# Designing an antibody Fv against a Clostridiaceae DUF2922 protein

A site built from strands, loops and helix poses a mixed chemical problem: a binder must cover nonpolar surface without leaving the backbone groups and charges around it short of partners. Here that site belongs to a DUF2922 domain-containing protein from Clostridiaceae. All structures and binding effects below are model predictions, and experiments might show otherwise.

Target sequence: MNQRLELNFVKTDGAGARISLPNPDTSLEAEAVQNAMEAMIATDVFAPGGVALAAAQSARIVTTEITELDFEV

Starting Fv: VH: QVQLVQSGAEVKKPGSSVKVSCKVSGGSSISYEINWVRQAPGQGLEWMGRIILYRGVTNYAQKFQGRVTITADESTSTAYMELSSLRSEDTAVYYCARPLFSDLSNIWGQGTMVTVSS VL: DIQMTQSPSSLSASVGDRVTITCQASQDNNGFLNWYQHKPGKAPNLLISDVSILGTGVPSRFSGSGSGTHFTFTISSLQPEDIATYYCQHTGSPSGYTFGQGTKLEIK

Here is the predicted structure of the unmutated complex.
């Protein structure tokens, strides 16, 4: 079971940006994630495509399950 | 509960300006972005622009560039949308909206009817 | 700018029917796509964010899917209270948010 945290931002030019983090702590509360995203914006070190982050828009945990099919004889 | 409360309906003459307010009240004090969307009679939803309150960044739809000004007063948690050089086709209901991160939904104001008539 | 084209522009269906609305983006929007329900006299109501994530309190009969430039909104079993105009919305462009032209849904 593979999980990633997808963080959606708006950049200063109005474009969307998505930052994905692997192996998230799934016990995180939404407010804690939001506070972390605001800190990422405030540090001004994240500039996807050369444009700074301006606001947090949404966040989600994406879980991927792979089920191998069993062939019966 | 967080609410967006807009100023009341307005009747305006062509060529004048209107300024609609949108106040955040209730629950959360955190402000992100405030978007402005309108709907003219018989038409769909039309995005006009936004302000990101934390940094004062604005973005405007190309159609409204030069006629719309979006501002904010962080001390009162209020955003404003001013539309100038009004025409009859600017008659619409104007909404403010923002995402509420903690419940993964957008919150919308009640709408402000602006009527432009001679 | 990204243009959003919805199909159909209007739709009539019976209670219990499966309803499907599509939204085509003029270019890949990287999954920055929402679906709104708008009833007369009320503010628009967000149903689905980021292609497929149901909003708070949204019934499970609503769903969204798609990728790239093609997106689908589905009501699995139409209810009388679902009479509304439905909009897709792109949120990831420098031109901000772009709404599709809307789909008016009516009950037969």
């Amino acid at each position: 079971m593979n999980q990633r945290l997808e963080l959606n931002f708006v950049k200063t030019d109005g474009a969307g940006a998505r930052i994905s983090l692997p192996n998230p702590d799934t016990s995180l509360e939404a407010e804690a994630v939001q506070n972390a995203m605001e800190a990422m914006i405030a540090t001004d070190v994240f500039a996807p495509g050369g444009v700074a982050l301006a606001a947090a828009q949404s966040a989600r945990i994406v879980t991927t399950e792979i089920t191998e099919l069993d062939f019966e004889v | 509960q967080v609410q967006l409360v807009q100023s009341g309906a307005e009747v305006k003459k062509p060529g004048s300006s209107v300024k609609v307010s949108c106040k955040v009240s209730g629950g959360s004090s955190i402000s992100y972005e405030i978007n402005w969307v309108r709907q003219a009679p018989g038409q769909g939803l039309e995005w006009m622009g936004r302000i990101i309150l934390y940094r004062g960044v604005t973005n405007y739809a190309q159609k409204f560039q030069g006629r719309v000004t979006i501002t904010a007063d962080e001390s009162t948690s209020t955003a404003y949308m001013e539309l100038s050089s009004l025409r009859s086709e600017d008659t619409a209901v104007y909404y403010c909206a923002r995402p509420l991160f903690s419940d993964l939904s957008n919150i919308w104001g009640q709408g402000t009817m602006v009527t432009v008539s001679s | 700018d990204i243009q959003m084209t919805q199909s159909p522009s209007s739709l009539s269906a019976s209670v219990g029917d499966r309803v499907t609305i599509t939204c085509q983006a003029s270019q890949d929007n990287n999954g920055f796509l929402n679906w709104y329900q708008h009833k007369p006299g009320k503010a628009p109501n967000l149903l689905i964010s980021d292609v497929s994530i149901l909003g708070t309190g949204v019934p499970s009969r609503f769903s969204g899917s798609g990728s790239g430039t093609h997106f689908t909104f589905t009501i699995s079993s139409l209810q009388p209270e679902d009479i509304a105009t439905y909009y897709c919305q792109h949120t990831g462009s420098p031109s901000g948010y772009t709404f599709g032209q809307g789909t008016k849904l009516e009950i037969k």

Numbering is sequential along each chain and follows no antibody scheme. Each step is compared with the template, the best design up to that point. The starting Fv has no reliably predicted position on the target.

## Step 1

Heavy-chain S31N with light-chain T91G underperforms in silico. Neither the template nor the variant docks reliably, so contacts cannot explain the difference. The edits are dropped.

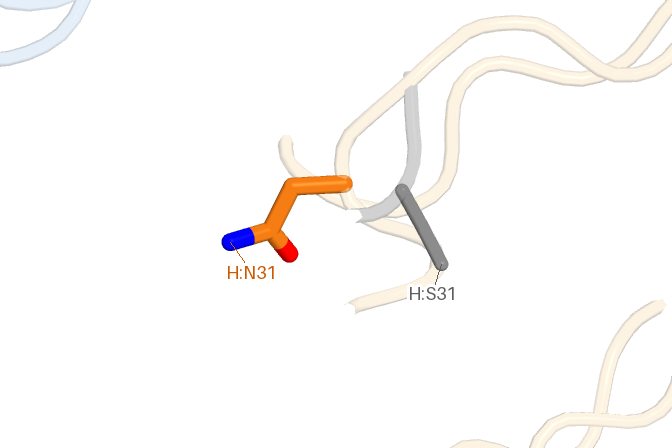
Heavy-chain S31N, with the old binder overlaid on the new pose and no target residue near enough to draw; close-ups show old side chains gray, new ones orange and target residues blue. Here and below, any dashes link polar atoms that lie close in one sampled model; the text goes by what most predictions agree on, which may be fewer bonds.

## Step 2

Heavy-chain I30R and E33L are predicted to be tolerated, with no clear gain. The variant does find a pose, in which heavy-chain R30 hydrogen-bonds to target N35 and heavy-chain L33 rests against target V10 and Q57. The template stays.

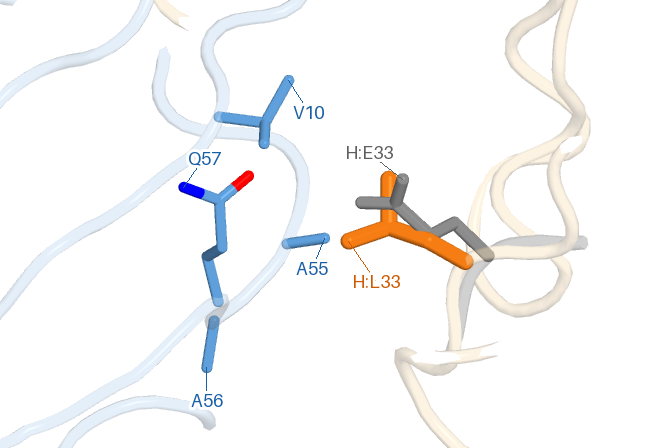
Heavy-chain E33L beside target V10, A55, A56 and Q57.

## Step 3

With heavy-chain Y32W and light-chain F32L and T91D, predicted affinity falls. The binding mode remains uncertain, leaving no structural explanation, and the edits are discarded.

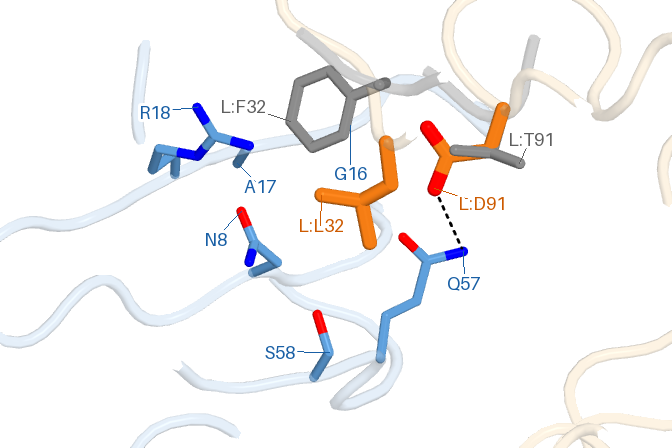
Light-chain F32L and T91D near target N8, R18 and Q57.

## Step 4

Heavy-chain F101N with light-chain N30W and D50W is predicted to be damaging. Adding tryptophans to CDR-L1 and CDR-L2 while removing an aromatic ring from CDR-H3 yields no dependable pose. Nothing is kept.

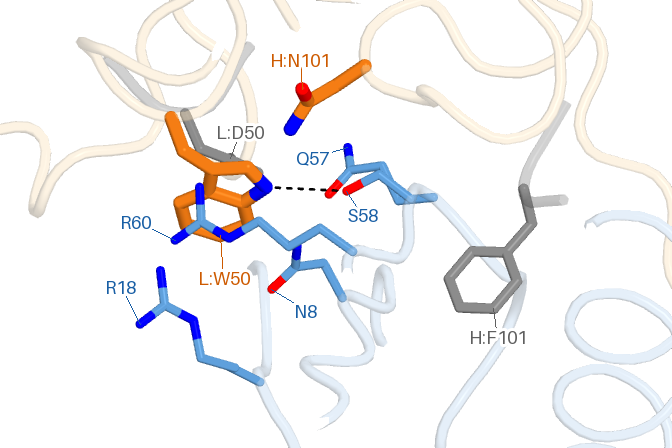
Heavy-chain F101N and light-chain D50W near target N8, Q57 and R60, with the old binder overlaid on the new pose.

## Step 5

Heavy-chain Y32N with light-chain F32H and Y97T underperforms in silico. Three aromatic residues become smaller or more polar, but without a settled pose the cause is unclear. The starting Fv remains the template.

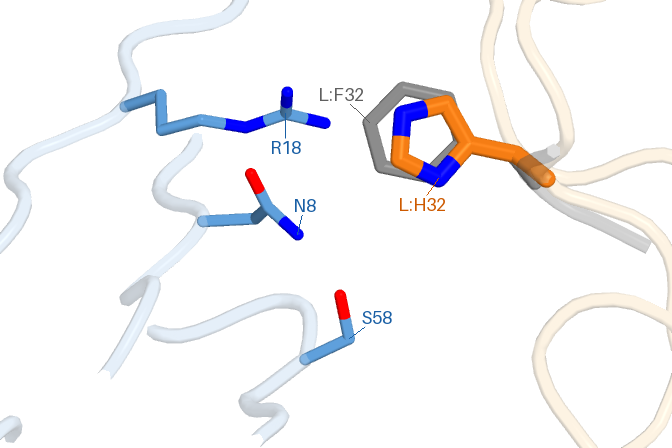
Light-chain F32H near target N8, R18 and S58, with the old binder overlaid on the new pose.

## Step 6

Heavy-chain N59H with light-chain F32W and I53T raises predicted affinity sharply. A defined interface appears. Heavy-chain H59 in CDR-H2 lies against target loop residue D13 and neighboring G14, hydrogen-bonding to the backbone of T12 and G14. Light-chain W32 in CDR-L1 covers target N8, G16, A17 and R18, and light-chain T53 in CDR-L2 hydrogen-bonds to target R60.

A broad indole plausibly suits a strand where glycine and alanine leave room, while threonine supplies a hydroxyl that isoleucine lacks. All three edits enter the template.

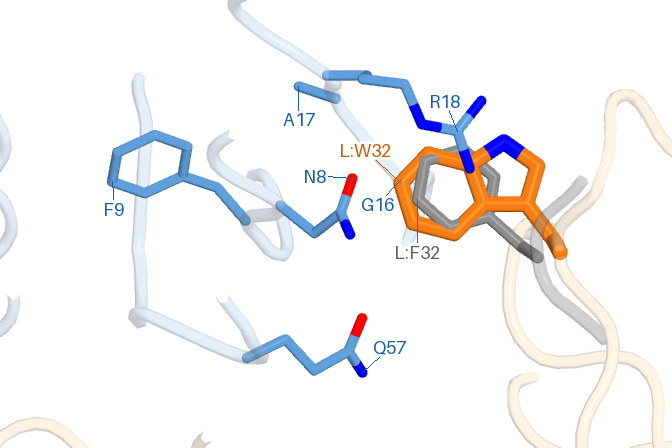
Light-chain F32W against target N8, G16, A17 and R18.

## Step 7

Reverting two of these, through heavy-chain H59N and light-chain W32F, is predicted to destabilize the complex. The asparagine loses the backbone hydrogen bonds and only grazes the target loop. The phenylalanine reaches the same residues as tryptophan, so the clearer loss is at heavy-chain 59, though the effects are not separated.

A pose survives with light-chain I53T as the only change from the start, suggesting that it helps position the Fv. The template is unchanged.

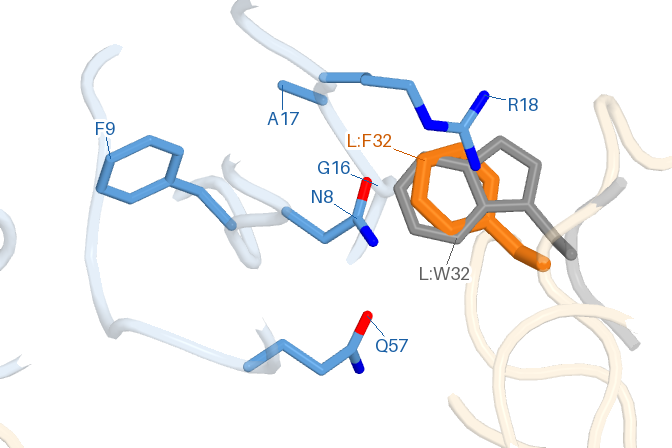
Light-chain W32F against target N8, G16, A17 and R18.

## Step 8

Heavy-chain F101I with light-chain P94K outperforms the template in silico. In CDR-H3, isoleucine keeps the packing against target helix residue Q34 and strand residues A56, Q57 and S58, but gives up M37 and A59. In CDR-L3, lysine retains proline's contact with target A15 and adds a salt bridge to D13. That charge pair is a plausible source of the gain, although a better fit of isoleucine may contribute. Both edits are carried forward.

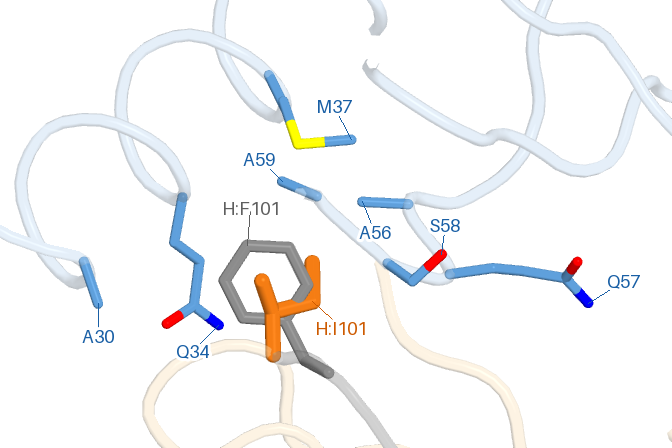
Heavy-chain F101I among target Q34, M37 and A56 to A59.

## Step 9

Heavy-chain H59N with light-chain G92L and K94P is predicted to be severely damaging. Light-chain L92 preserves glycine's backbone hydrogen bond with target G16 and adds packing on V10, G16 and Q57. However, the reversions remove both the histidine's hydrogen bonds and the lysine's salt bridge. Losing this hold on the target's T12 to G14 segment probably outweighs the extra packing, and the set is rejected.

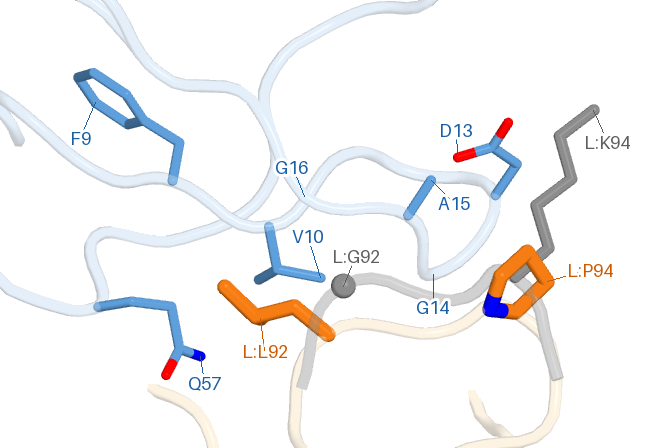
Light-chain G92L and K94P near target V10, D13, G16 and Q57.

## Step 10

Heavy-chain R55Y and light-chain T53Y leave predicted affinity about level. Heavy-chain Y55 replaces a salt bridge to target D44 with a hydrogen bond and packs against T12 and A54. Light-chain Y53 trades its hydrogen bond to target R60 for packing on R60 and V62. Nearby, light-chain D50 loses hydrogen bonds but pairs with target R18. These exchanges appear to cancel, and the template stands.

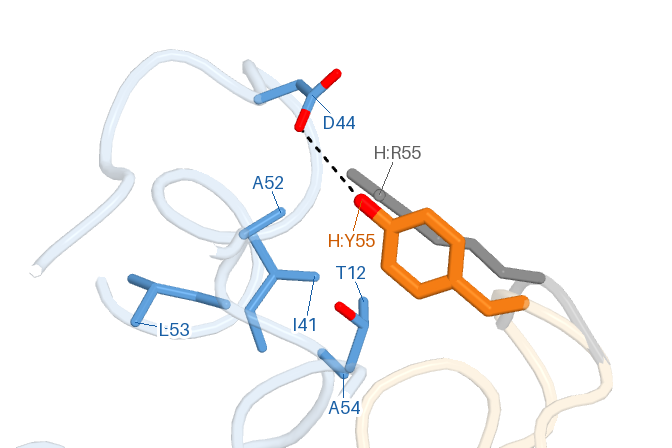
Heavy-chain R55Y near target T12, D44 and A54.

## Step 11

Heavy-chain S31N, I52Y and V57T together lower predicted affinity. Heavy-chain N31 gains packing on target E38. Heavy-chain Y52, replacing an isoleucine that sat on target A54 and A55, reaches V10, T12 and the K11 backbone. Meanwhile heavy-chain T57 loses valine's contact with target T12, and heavy-chain H59 loses its backbone hydrogen bonds. The remodeled CDR-H2 may be displacing that histidine. The edits are dropped.

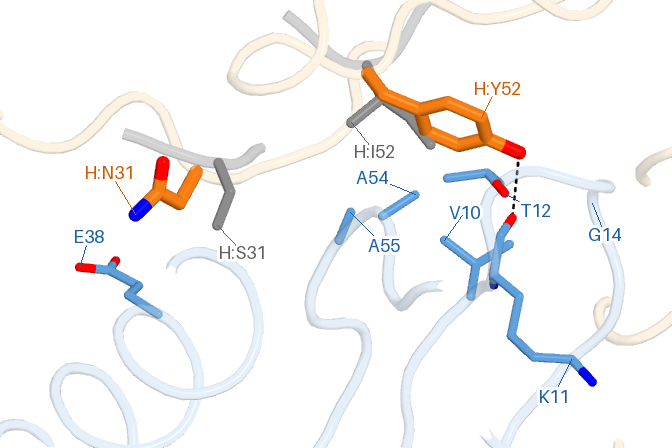
Heavy-chain I52Y and S31N near target K11, T12, E38 and A54.

## Step 12

Light-chain D50Y, T53G and S93N are predicted to destabilize the complex markedly. Light-chain Y50 keeps hydrogen bonds with target S58 and R60 but loses the one to N8. Glycine at light-chain 53 cannot replace threonine's bond to target R60, while light-chain 93 remains marginal to the interface. The likely cost is weaker polar pairing by CDR-L2, including removal of a negative charge near the target arginines. None is kept.

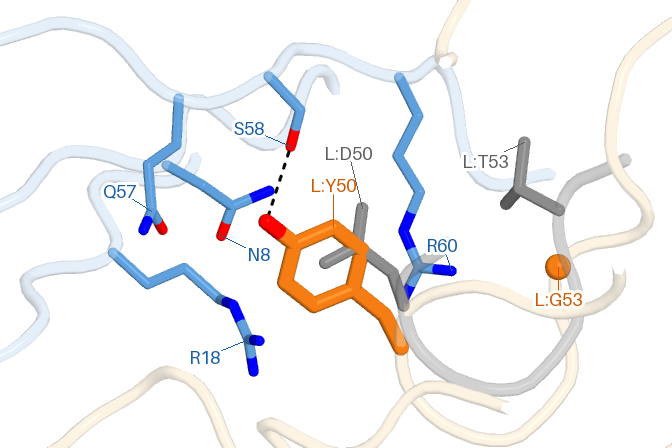
Light-chain D50Y and T53G near target N8, R18, S58 and R60.

## Step 13

Light-chain G92L and S93D are predicted to be tolerated, without benefit. The leucine again packs on target V10, G16 and Q57, and the aspartate only brushes G14 and A15. Light-chain D50 again swaps hydrogen bonds for a salt bridge to target R18. The template stays, but this neutral result suggests that the reversions, more than the leucine, caused the loss in step 9.

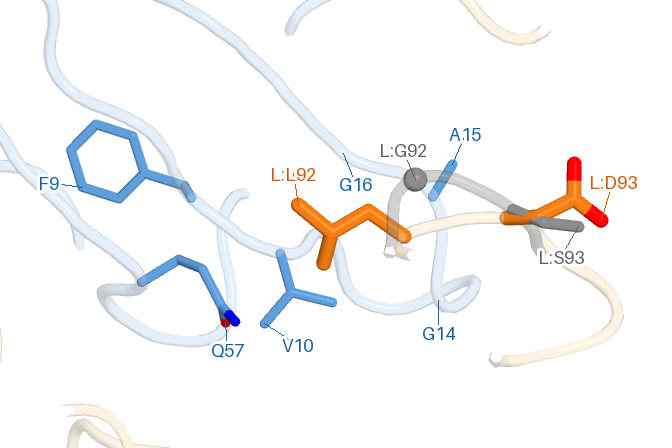
Light-chain G92L and S93D near target V10, A15, G16 and Q57.

## Step 14

With heavy-chain E33T and I52R plus light-chain K94Q, predicted affinity falls steeply. The variant no longer docks reliably. Glutamine cannot maintain the salt bridge to target D13, and arginine brings bulk and charge where isoleucine lay on target A54 and A55. Either could be responsible, as could losing heavy-chain E33, despite its faint contact with the target. All are discarded.

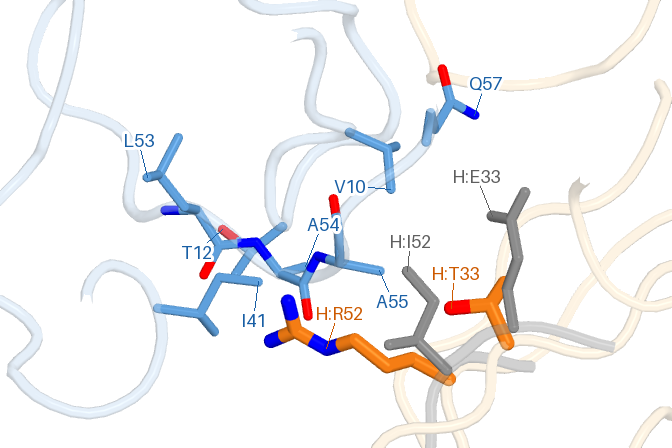
Heavy-chain I52R and E33T near target V10, A54, A55 and Q57, with the variant overlaid on the earlier pose.

## Step 15

Heavy-chain Y54M and L104N are predicted to be advantageous. The methionine keeps tyrosine's packing on target helix residue I41 while giving up A42. In CDR-H3, a leucine that scarcely reached target A59 becomes an asparagine that hydrogen-bonds to its backbone. An amide suits exposed backbone, and a flexible nonpolar chain may fit I41 well, though their shares of the gain are unknown. Both join the template.

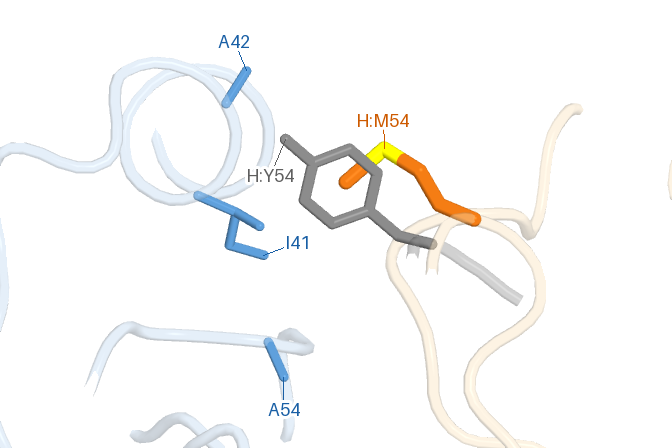
Heavy-chain Y54M beside target I41, A42 and A54.

## Step 16

Heavy-chain E33L with light-chain T91L underperforms in silico. Heavy-chain L33 packs on target V10 and A55, which glutamate only grazed, but light-chain L91 exchanges a backbone hydrogen bond with target Q57 for packing. Heavy-chain S31 and Y32 also lose their hydrogen bonds to target A56 and E38, respectively. The added nonpolar contact seems a poor trade, so the template is retained.

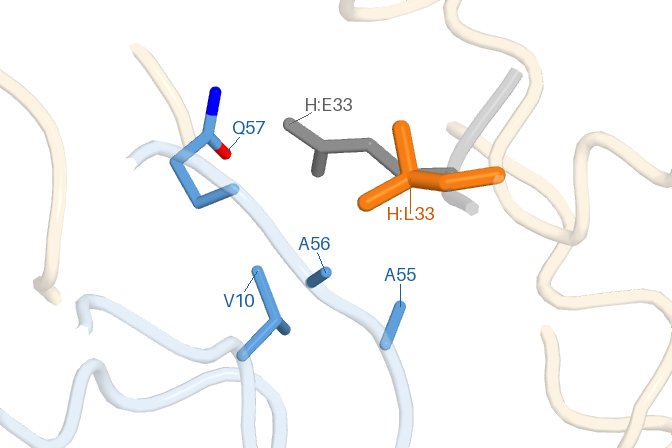
Heavy-chain E33L beside target V10, A55, A56 and Q57.

## Step 17

Light-chain N30E, T91L and Y97I are predicted to destabilize the complex. Light-chain E30 simply keeps the backbone hydrogen bond with target R18. The other two edits remove hydrogen bonds to target Q57, and heavy-chain P99 loses its packing there. Heavy-chain E33 picks up a bond to that glutamine, apparently too little to compensate. The set is dropped.

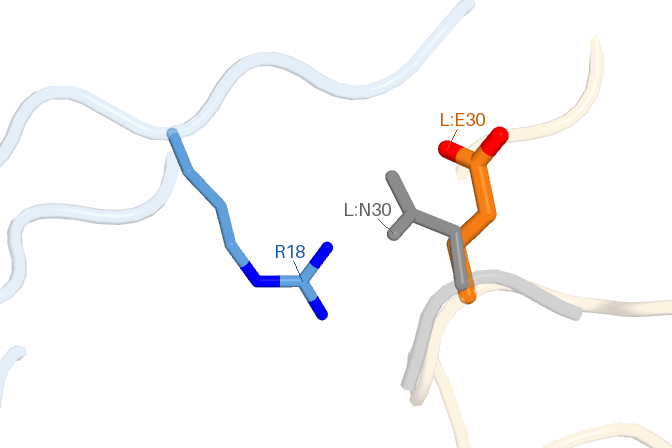
Light-chain N30E beside target R18.

## Step 18

Heavy-chain I101F with light-chain N30D and W32F brings a large fall in predicted affinity. Both light-chain positions keep their contacts, and heavy-chain F101 regains target M37. Yet heavy-chain P99 leaves target Q57, and heavy-chain N104 loses its bond to target A59. The ring may shift CDR-H3, and the smaller light-chain aromatic may cover less surface, but contacts do not fully explain so large a drop. The edits are not kept.

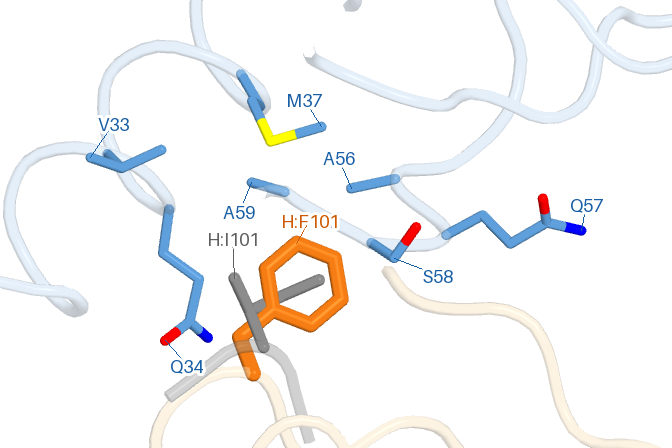
Heavy-chain I101F among target Q34, M37, Q57 and A59.

## The resulting design

The best design is the template from step 15. It carries heavy-chain Y54M, N59H, F101I and L104N with light-chain F32W, I53T and P94K. It has a confidently modeled interface and far outperforms the start in silico.

Final Fv: VH: QVQLVQSGAEVKKPGSSVKVSCKVSGGSSISYEINWVRQAPGQGLEWMGRIILMRGVTHYAQKFQGRVTITADESTSTAYMELSSLRSEDTAVYYCARPLISDNSNIWGQGTMVTVSS VL: DIQMTQSPSSLSASVGDRVTITCQASQDNNGWLNWYQHKPGKAPNLLISDVSTLGTGVPSRFSGSGSGTHFTFTISSLQPEDIATYYCQHTGSKSGYTFGQGTKLEIK

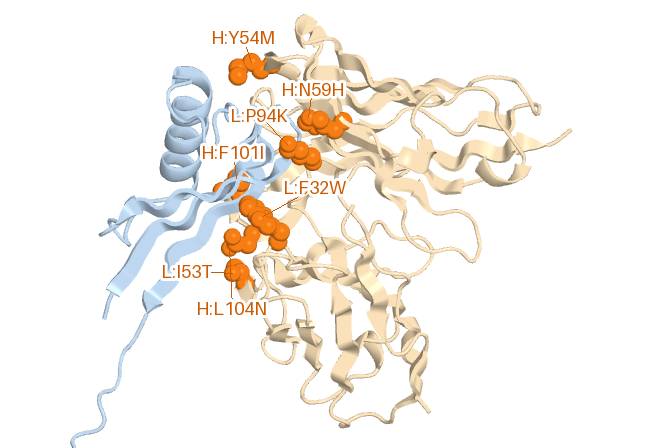
The final complex, with the target pale blue, the binder pale orange and side chains that differ from the start as orange spheres.

## What this target wants

Because edits came in groups, preferences at single positions are inferences. Around target T12 to G14, the predictions favor histidine at heavy-chain 59 for backbone hydrogen bonds and a positive charge at light-chain 94 for D13. Along target G16 to R18, they favor a broad aromatic, tryptophan, at light-chain 32.

Target A54 to R60 calls for both packing and polar partners. The favored arrangement has compact aliphatic side chains at heavy-chain 52 and 101, an amide at heavy-chain 104, and light-chain D50, T53, T91 and Y97 hydrogen-bonding to the strand. Heavy-chain M54 adds nonpolar contact with the helix at target I41.

The predictions disfavor combinations that loosen the hold on the D13 loop, put bulky residues at heavy-chain 52, or strip polar partners from target Q57 and R60. Extra packing, as with leucine at light-chain 92 or the tyrosines at heavy-chain 55 and light-chain 53, is tolerated but brings no predicted gain when existing hydrogen bonds are lost along the way.